The target was a YbaK/aminoacyl-tRNA synthetase-associated domain-containing protein from Bacillota, and the binder was a 123-residue nanobody.

Target sequence: MTPYEQVKSKLDELNISYDMVEHPPVYTMEEADKYIEGKVGIRTKSLFLTDNKKRRYYLVFMDDDKRLDMKQFGEIIGEKHLKFASENLLMEKLGLKPGFVSIFGLLNNTQKDVQVYFEKDIVSDIPLTFHPNDNTKTMFIGMDDLKKFLNSLGFSYHVVSI

Starting nanobody: EVQLVESGGGLVQPGRSLTLSCAASGFTIGDNLAGWYRQAPGKQRELVAAIVGKYTAYADSVKGRFTISRDNAKNSIYLQMNSLRPEDTALYYCAINEFKERWGLITEMYYYWGQGTQVTVSS

Numbering runs sequentially along each chain rather than by an antibody scheme. The site spanned the target's surface around Gly41 to Arg43, Asp63 and Asp65, the stretch from Lys120 to Ile126, the helical Ile76, and the C-terminal Val159 to Ser161. The nanobody's CDR2 lay against Ile42, Asp65 and Ile126, CDR1 met Ser124, and the framework met Asp125. CDR3 covered Lys120, Ile76 and the C-terminal strand. All structures and binding outcomes here were computed, and none were measured.

## Round 1: K54R

With K54R, binding was expected to stay level with the starting design. In CDR2, Lys54 formed a salt bridge with the target's Asp65. Arginine kept it, rested against that residue and also reached Asp63, but this brought no clear benefit and lysine stayed.

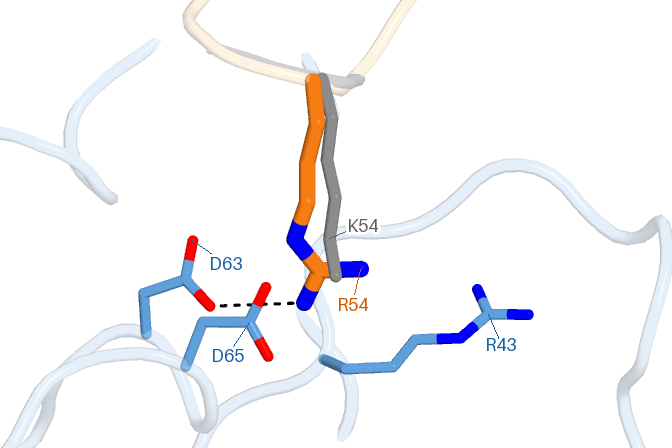
K54R beside the target's Arg43, Asp63 and Asp65, with the old side chain gray, the new one orange and target residues blue. Only one of the repeated predictions is pictured each time, with dashes for its possible hydrogen bonds; the text goes by what most predictions agree on, which may be fewer bonds.

## Round 2: G53R

Against the starting design, G53R was a predicted win on binding. Gly53 in CDR2 had no lasting contact with the target. Arginine formed salt bridges with Asp63, Asp65 and Asp121 and lay against Lys66 and Asp121, plausibly filling a vacant, largely acidic patch. This variant became the current lead.

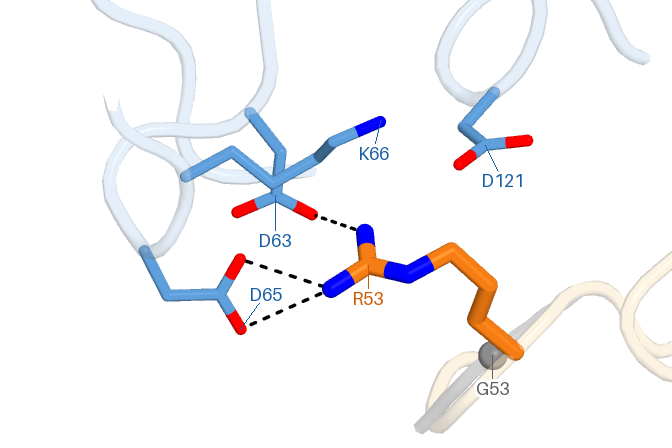
G53R with the target's Asp63, Asp65, Lys66 and Asp121.

## Round 3: Y111N

For Y111N, modelled binding was lower than for the current lead. Tyr111 in CDR3 only grazed the target's Asp125, and the shorter asparagine made no persistent contact. So light a touch hardly explains the loss, though the ring may also have supported the loop. Tyrosine was kept.

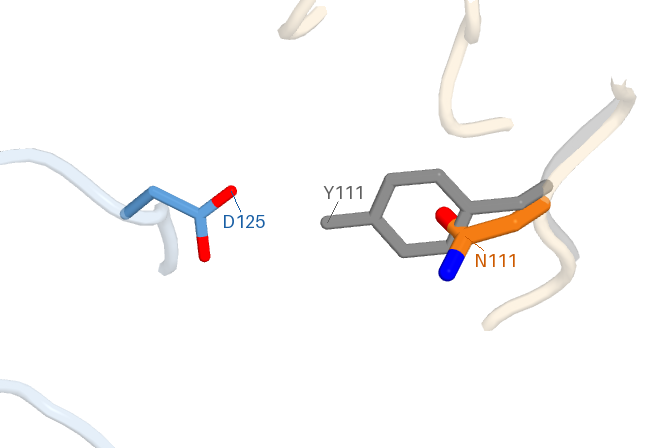
Y111N with the target's Asp125.

## Round 4: E101T

Incorporating E101T was predicted to reduce affinity. Both glutamate and threonine at this CDR3 position merely brushed the target's Ser161, so the contacts did not account for the difference. The mutation was dropped.

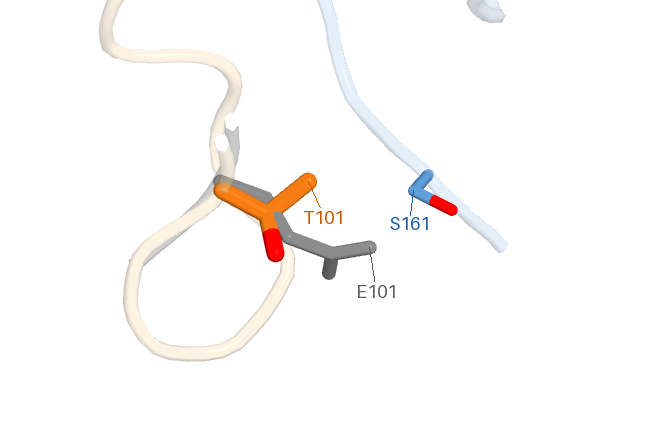
E101T near the target's Ser161.

## Round 5: G104Q

Given G104Q, the nanobody was expected to bind worse. Gly104 in CDR3 made a backbone-to-backbone hydrogen bond with the target's Ser161. Glutamine preserved it and added contact with Ile76. The cost may have lain in the loop's shape, since glycine allows backbone angles that other residues disfavor. Glycine stayed.

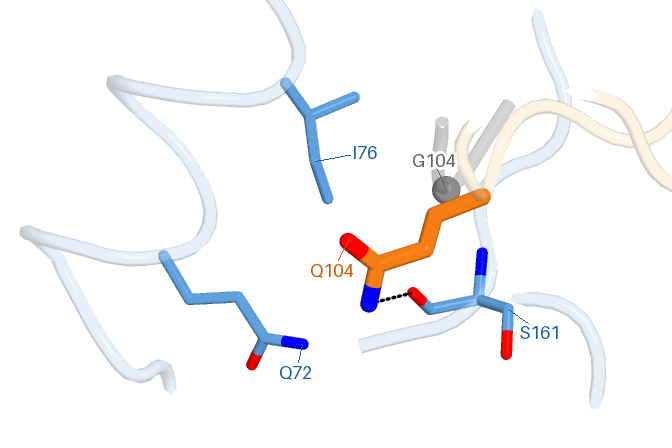
G104Q with the target's Gln72, Ile76 and Ser161.

## Round 6: K54R

K54R, now made alongside Arg53, gave a computed gain in binding over the current lead. As in round 1, arginine extended lysine's salt bridge with the target's Asp65 to include Asp63, and packed against Asp65. The same contact change had earlier given a tie, which suggested that its value depended on the neighboring Arg53. Both arginines were carried forward.

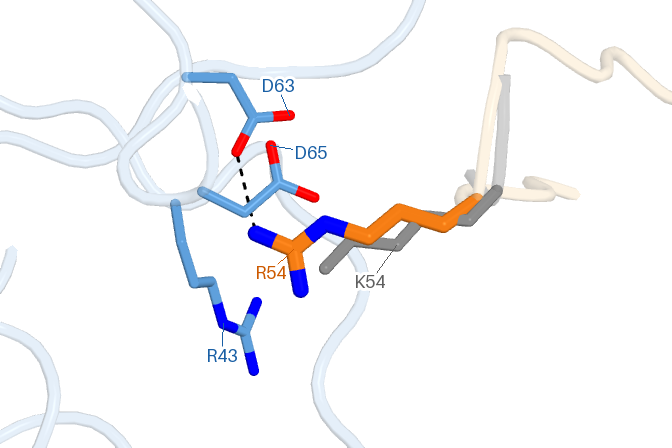
K54R with the target's Arg43, Asp63 and Asp65.

## Round 7: L33Y

With L33Y, binding was expected to increase over the current lead. Leu33 in CDR1 rested on the target's Ser124, whereas tyrosine covered Asp125 as well. The nanobody's Ala50 also came against the target's Ile126. A broad, flat ring probably fitted this loop better than a branched side chain, and Tyr33 joined the lead.

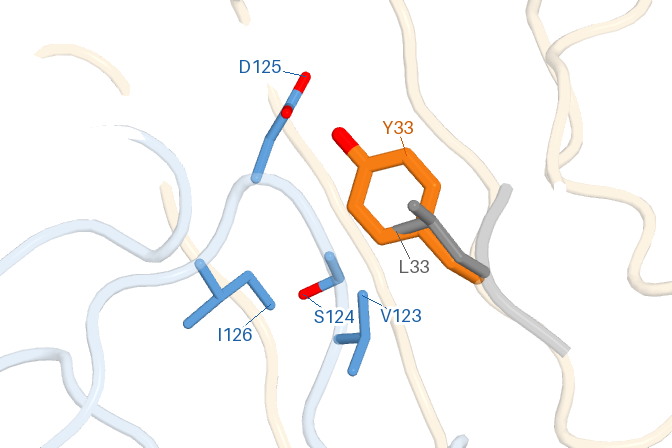
L33Y against the target's Val123, Ser124, Asp125 and Ile126.

## Round 8: R53K

Against the current lead, R53K was a predicted tie. Lysine kept the salt bridges to the target's Asp63 and Asp65 and still touched Asp121, but gave up the salt bridge to Asp121 and the contact with Lys66. Those interactions therefore appeared dispensable. Arg53 remained.

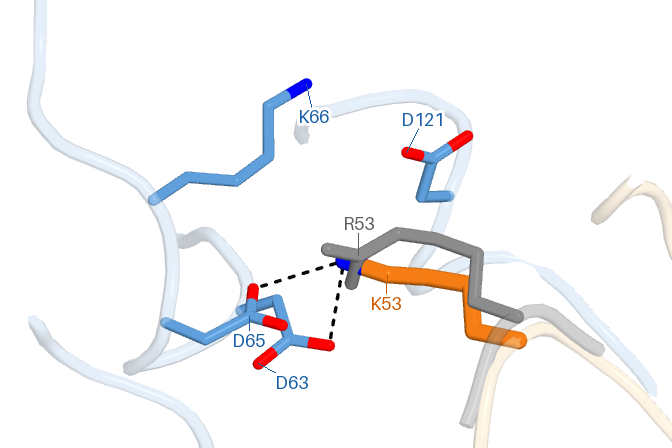
R53K among the target's Asp63, Asp65, Lys66 and Asp121.

## Round 9: R53Y

For R53Y, modelled binding held steady. Tyrosine gave up arginine's salt bridges, but lay against the target's Asp63, Asp65, Lys66 and Asp121 and hydrogen-bonded to Asp65. Elsewhere, the nanobody's Val52 met the target's Ser124, while its Asp31 came near the like-charged Asp121. Packing and hydrogen bonding could apparently stand in for positive charge here. The lead kept arginine.

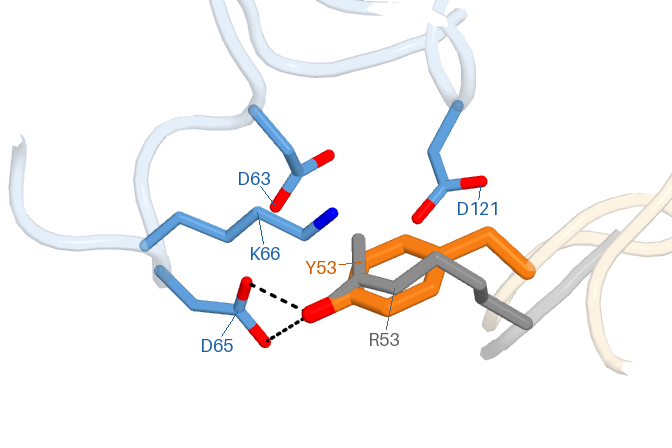
R53Y with the target's Asp63, Asp65, Lys66 and Asp121.

## Round 10: R53A

Introducing R53A reduced predicted affinity, and it was set aside. Alanine reached only the target's Asp121, and the nanobody's Phe99 lost contact with Val123. Taken with glycine, lysine and tyrosine, this suggested that position 53 needed a side chain long enough to make polar contacts around Asp63 and Asp65.

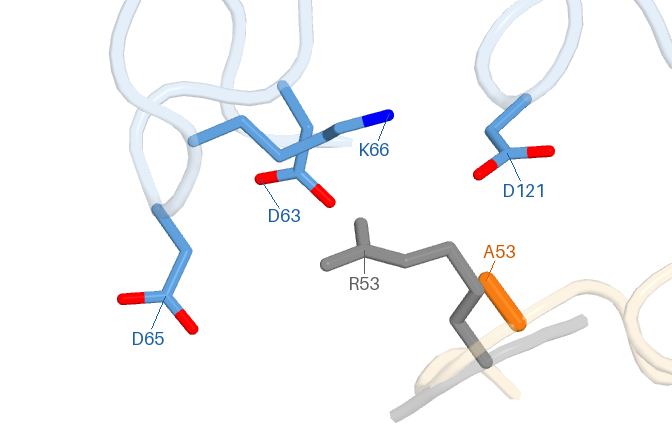
R53A beside the target's Asp63, Asp65, Lys66 and Asp121.

## Round 11: Y33F

Given Y33F, the nanobody was expected to bind no differently. Phenylalanine covered the target's Ser124 and Asp125 just as tyrosine had, implying that the ring mattered more than its hydroxyl. Tyr33 was retained.

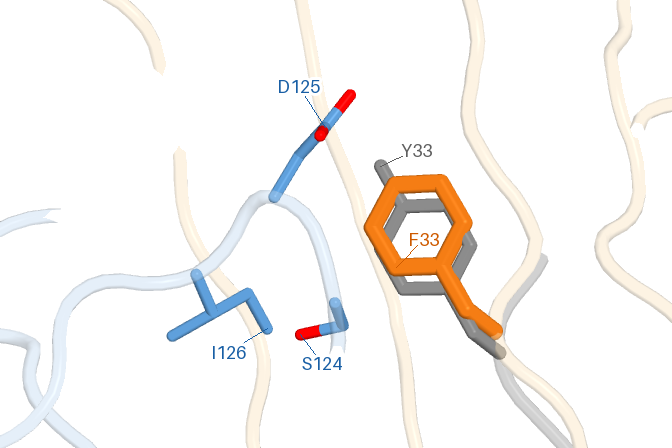
Y33F with the target's Ser124, Asp125 and Ile126.

## Round 12: T56Y

For T56Y, the computed result was parity with the current lead. Thr56 in CDR2 only skimmed the target's Val40, and the larger tyrosine did no more. The nanobody's Met109 traded contact with the target's Val123 for Val159. Position 56 seemed peripheral, and threonine stayed.

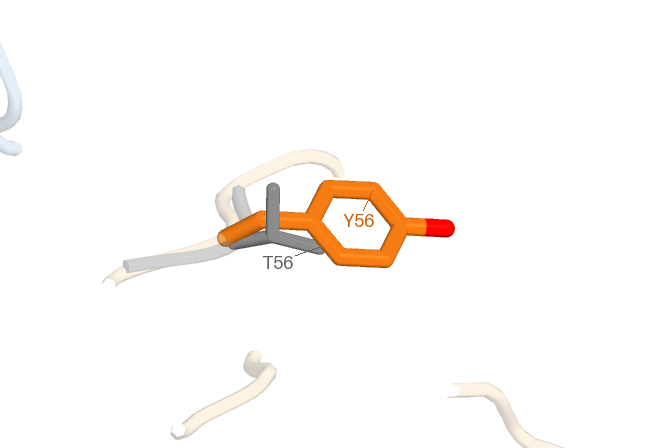
T56Y, with no target residue close enough to be drawn.

## Round 13: I106W

With I106W, binding was expected to fall below that of the current lead. Ile106 in CDR3 nestled against the target's Lys120, Val159 and Val160, and its backbone hydrogen-bonded to that of Val159. Tryptophan exchanged all of this for contact with His158, and the backbone bond between the nanobody's Gly104 and Ser161 also disappeared.

The nanobody gained a hydrogen bond from Asn32 to Lys120 and packing of Phe99 against Val159, but these did not compensate. The bulky indole probably pushed CDR3 out of its pairing with the target's terminal strand. Isoleucine was kept.

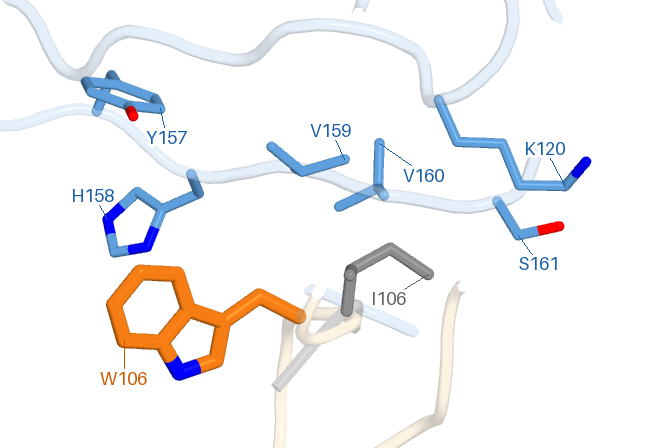
I106W with the target's Lys120 and Tyr157 through Ser161.

## Round 14: M109E

Against the current lead, M109E was predicted to tie. Met109 in CDR3 leaned on the target's Val123, while glutamate made only glancing contact with Val123 and Lys147. The methionine's hydrophobic contact seemed to contribute little, but the lead was left unchanged.

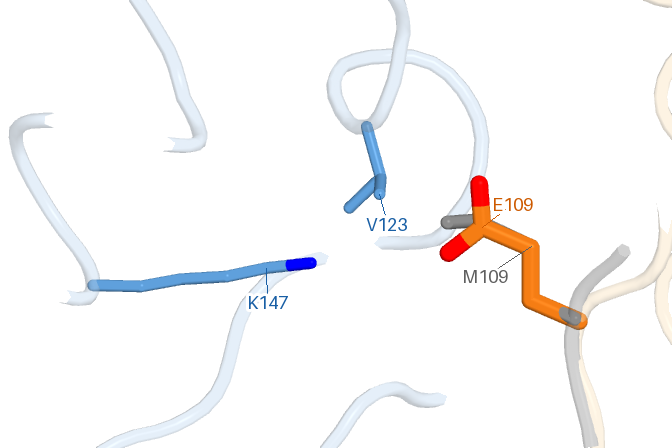
M109E near the target's Val123 and Lys147.

## Round 15: G104Q

For G104Q, now in a lead carrying Arg54 and Tyr33, modelled binding was again lower. Glutamine once more kept the backbone hydrogen bond to the target's Ser161 and added contact with Ile76. The contacts offered no reason for the loss, but its recurrence supported the idea that the loop preferred glycine, which stayed.

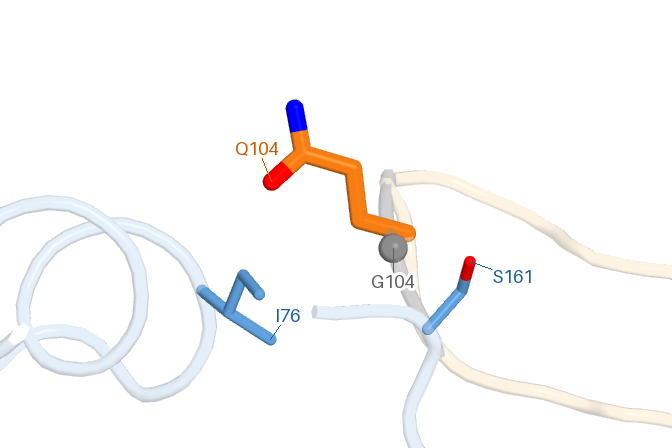
G104Q beside the target's Ile76 and Ser161.

## Round 16: L105I

Incorporating L105I was not predicted to alter affinity. Leucine and isoleucine at this CDR3 position both sat against the target's Ile76, a hydrophobic contact that seemed indifferent to where the side chain branched. Leu105 remained.

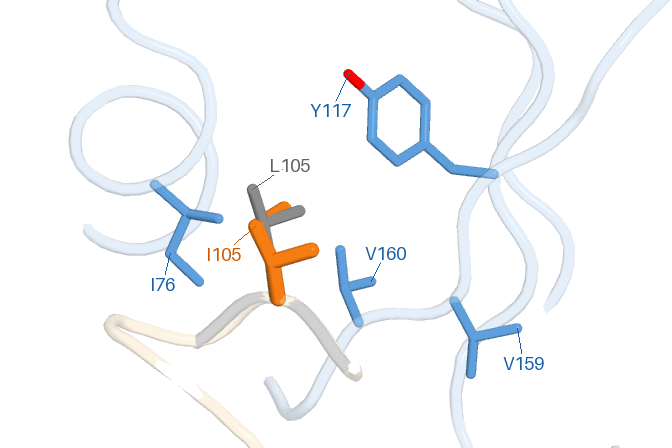
L105I with the target's Ile76, Tyr117, Val159 and Val160.

## Round 17: N97L

Given N97L, the nanobody was expected to bind better. Asn97, at the base of CDR3, scarcely reached the target's Val123, whereas leucine settled against Ser124. A nonpolar side chain may have fitted more snugly while avoiding the cost of burying an amide. Leu97 entered the lead.

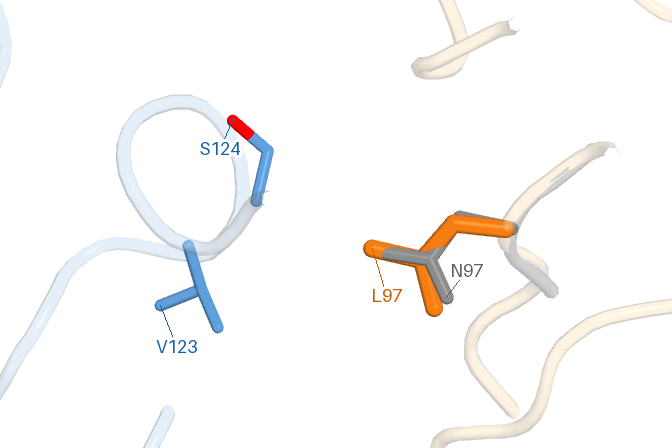
N97L with the target's Val123 and Ser124.

## Round 18: Y33K

For Y33K, the computed result was a large loss of binding relative to the current lead. Tyr33 by then lay across the target's Ser124, Asp125 and Ile126. Lysine instead ran along Asp121, Val123 and Ser124 and hydrogen-bonded to the backbone of Lys120. The nanobody's Val52 gained contact with Ile126, but its Leu97 came off Ser124 and its Ala57 off Val40. Lysine formed no salt bridge despite the nearby aspartates, and removing the ring probably loosened the surrounding packing. Tyrosine was kept.

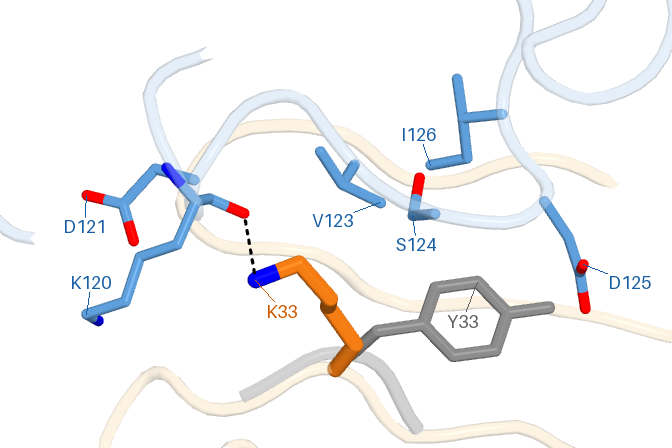
Y33K with the target's Lys120, Asp121 and Val123 through Ile126.

## The resulting design

The best design carried L33Y, G53R, K54R and N97L. It was predicted to bind far better than the starting nanobody, and its interface was modelled with confidence.

Final sequence: EVQLVESGGGLVQPGRSLTLSCAASGFTIGDNYAGWYRQAPGKQRELVAAIVRRYTAYADSVKGRFTISRDNAKNSIYLQMNSLRPEDTALYYCAILEFKERWGLITEMYYYWGQGTQVTVSS

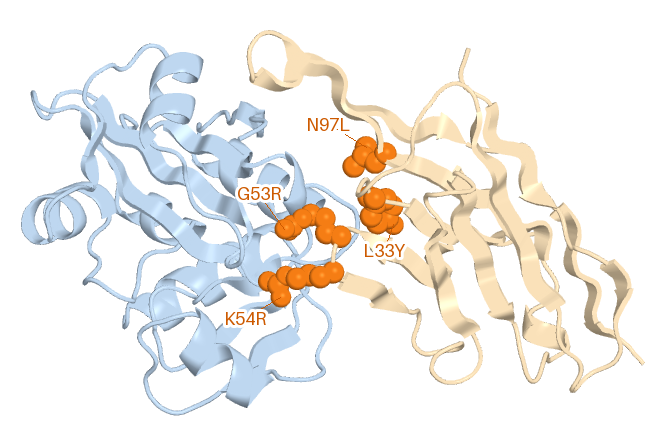
The whole final complex, with the target pale blue, the nanobody pale orange and the side chains that differ from the start as orange spheres.

At the target's acidic patch of Asp63, Asp65 and Asp121, the predictions favored long CDR2 side chains capable of polar contacts. Arginine, lysine and tyrosine served about equally at position 53, and arginine was preferred at 54 once Arg53 was present. Over the target's Ser124 to Ile126 loop, they favored an aromatic ring at nanobody position 33 and leucine at 97. The nanobody's Tyr37 and Tyr111 hydrogen-bonded to Asp125 in the final model, while its Tyr55 engaged Gly41 to Arg43 and Asp63, and its Phe99 covered Lys120 and Val123. Of these, only Tyr111 was ever mutated.

Along the target's C-terminal end, the predictions favored a backbone-paired CDR3 with glycine at 104, leucine or isoleucine at 105 and isoleucine at 106. Positions 56 and 109 tolerated the substitutions tried. The models argued against glycine or alanine at 53, threonine in place of Glu101, glutamine at 104, tryptophan at 106, asparagine at 111 and, most strongly, lysine in place of the ring at 33.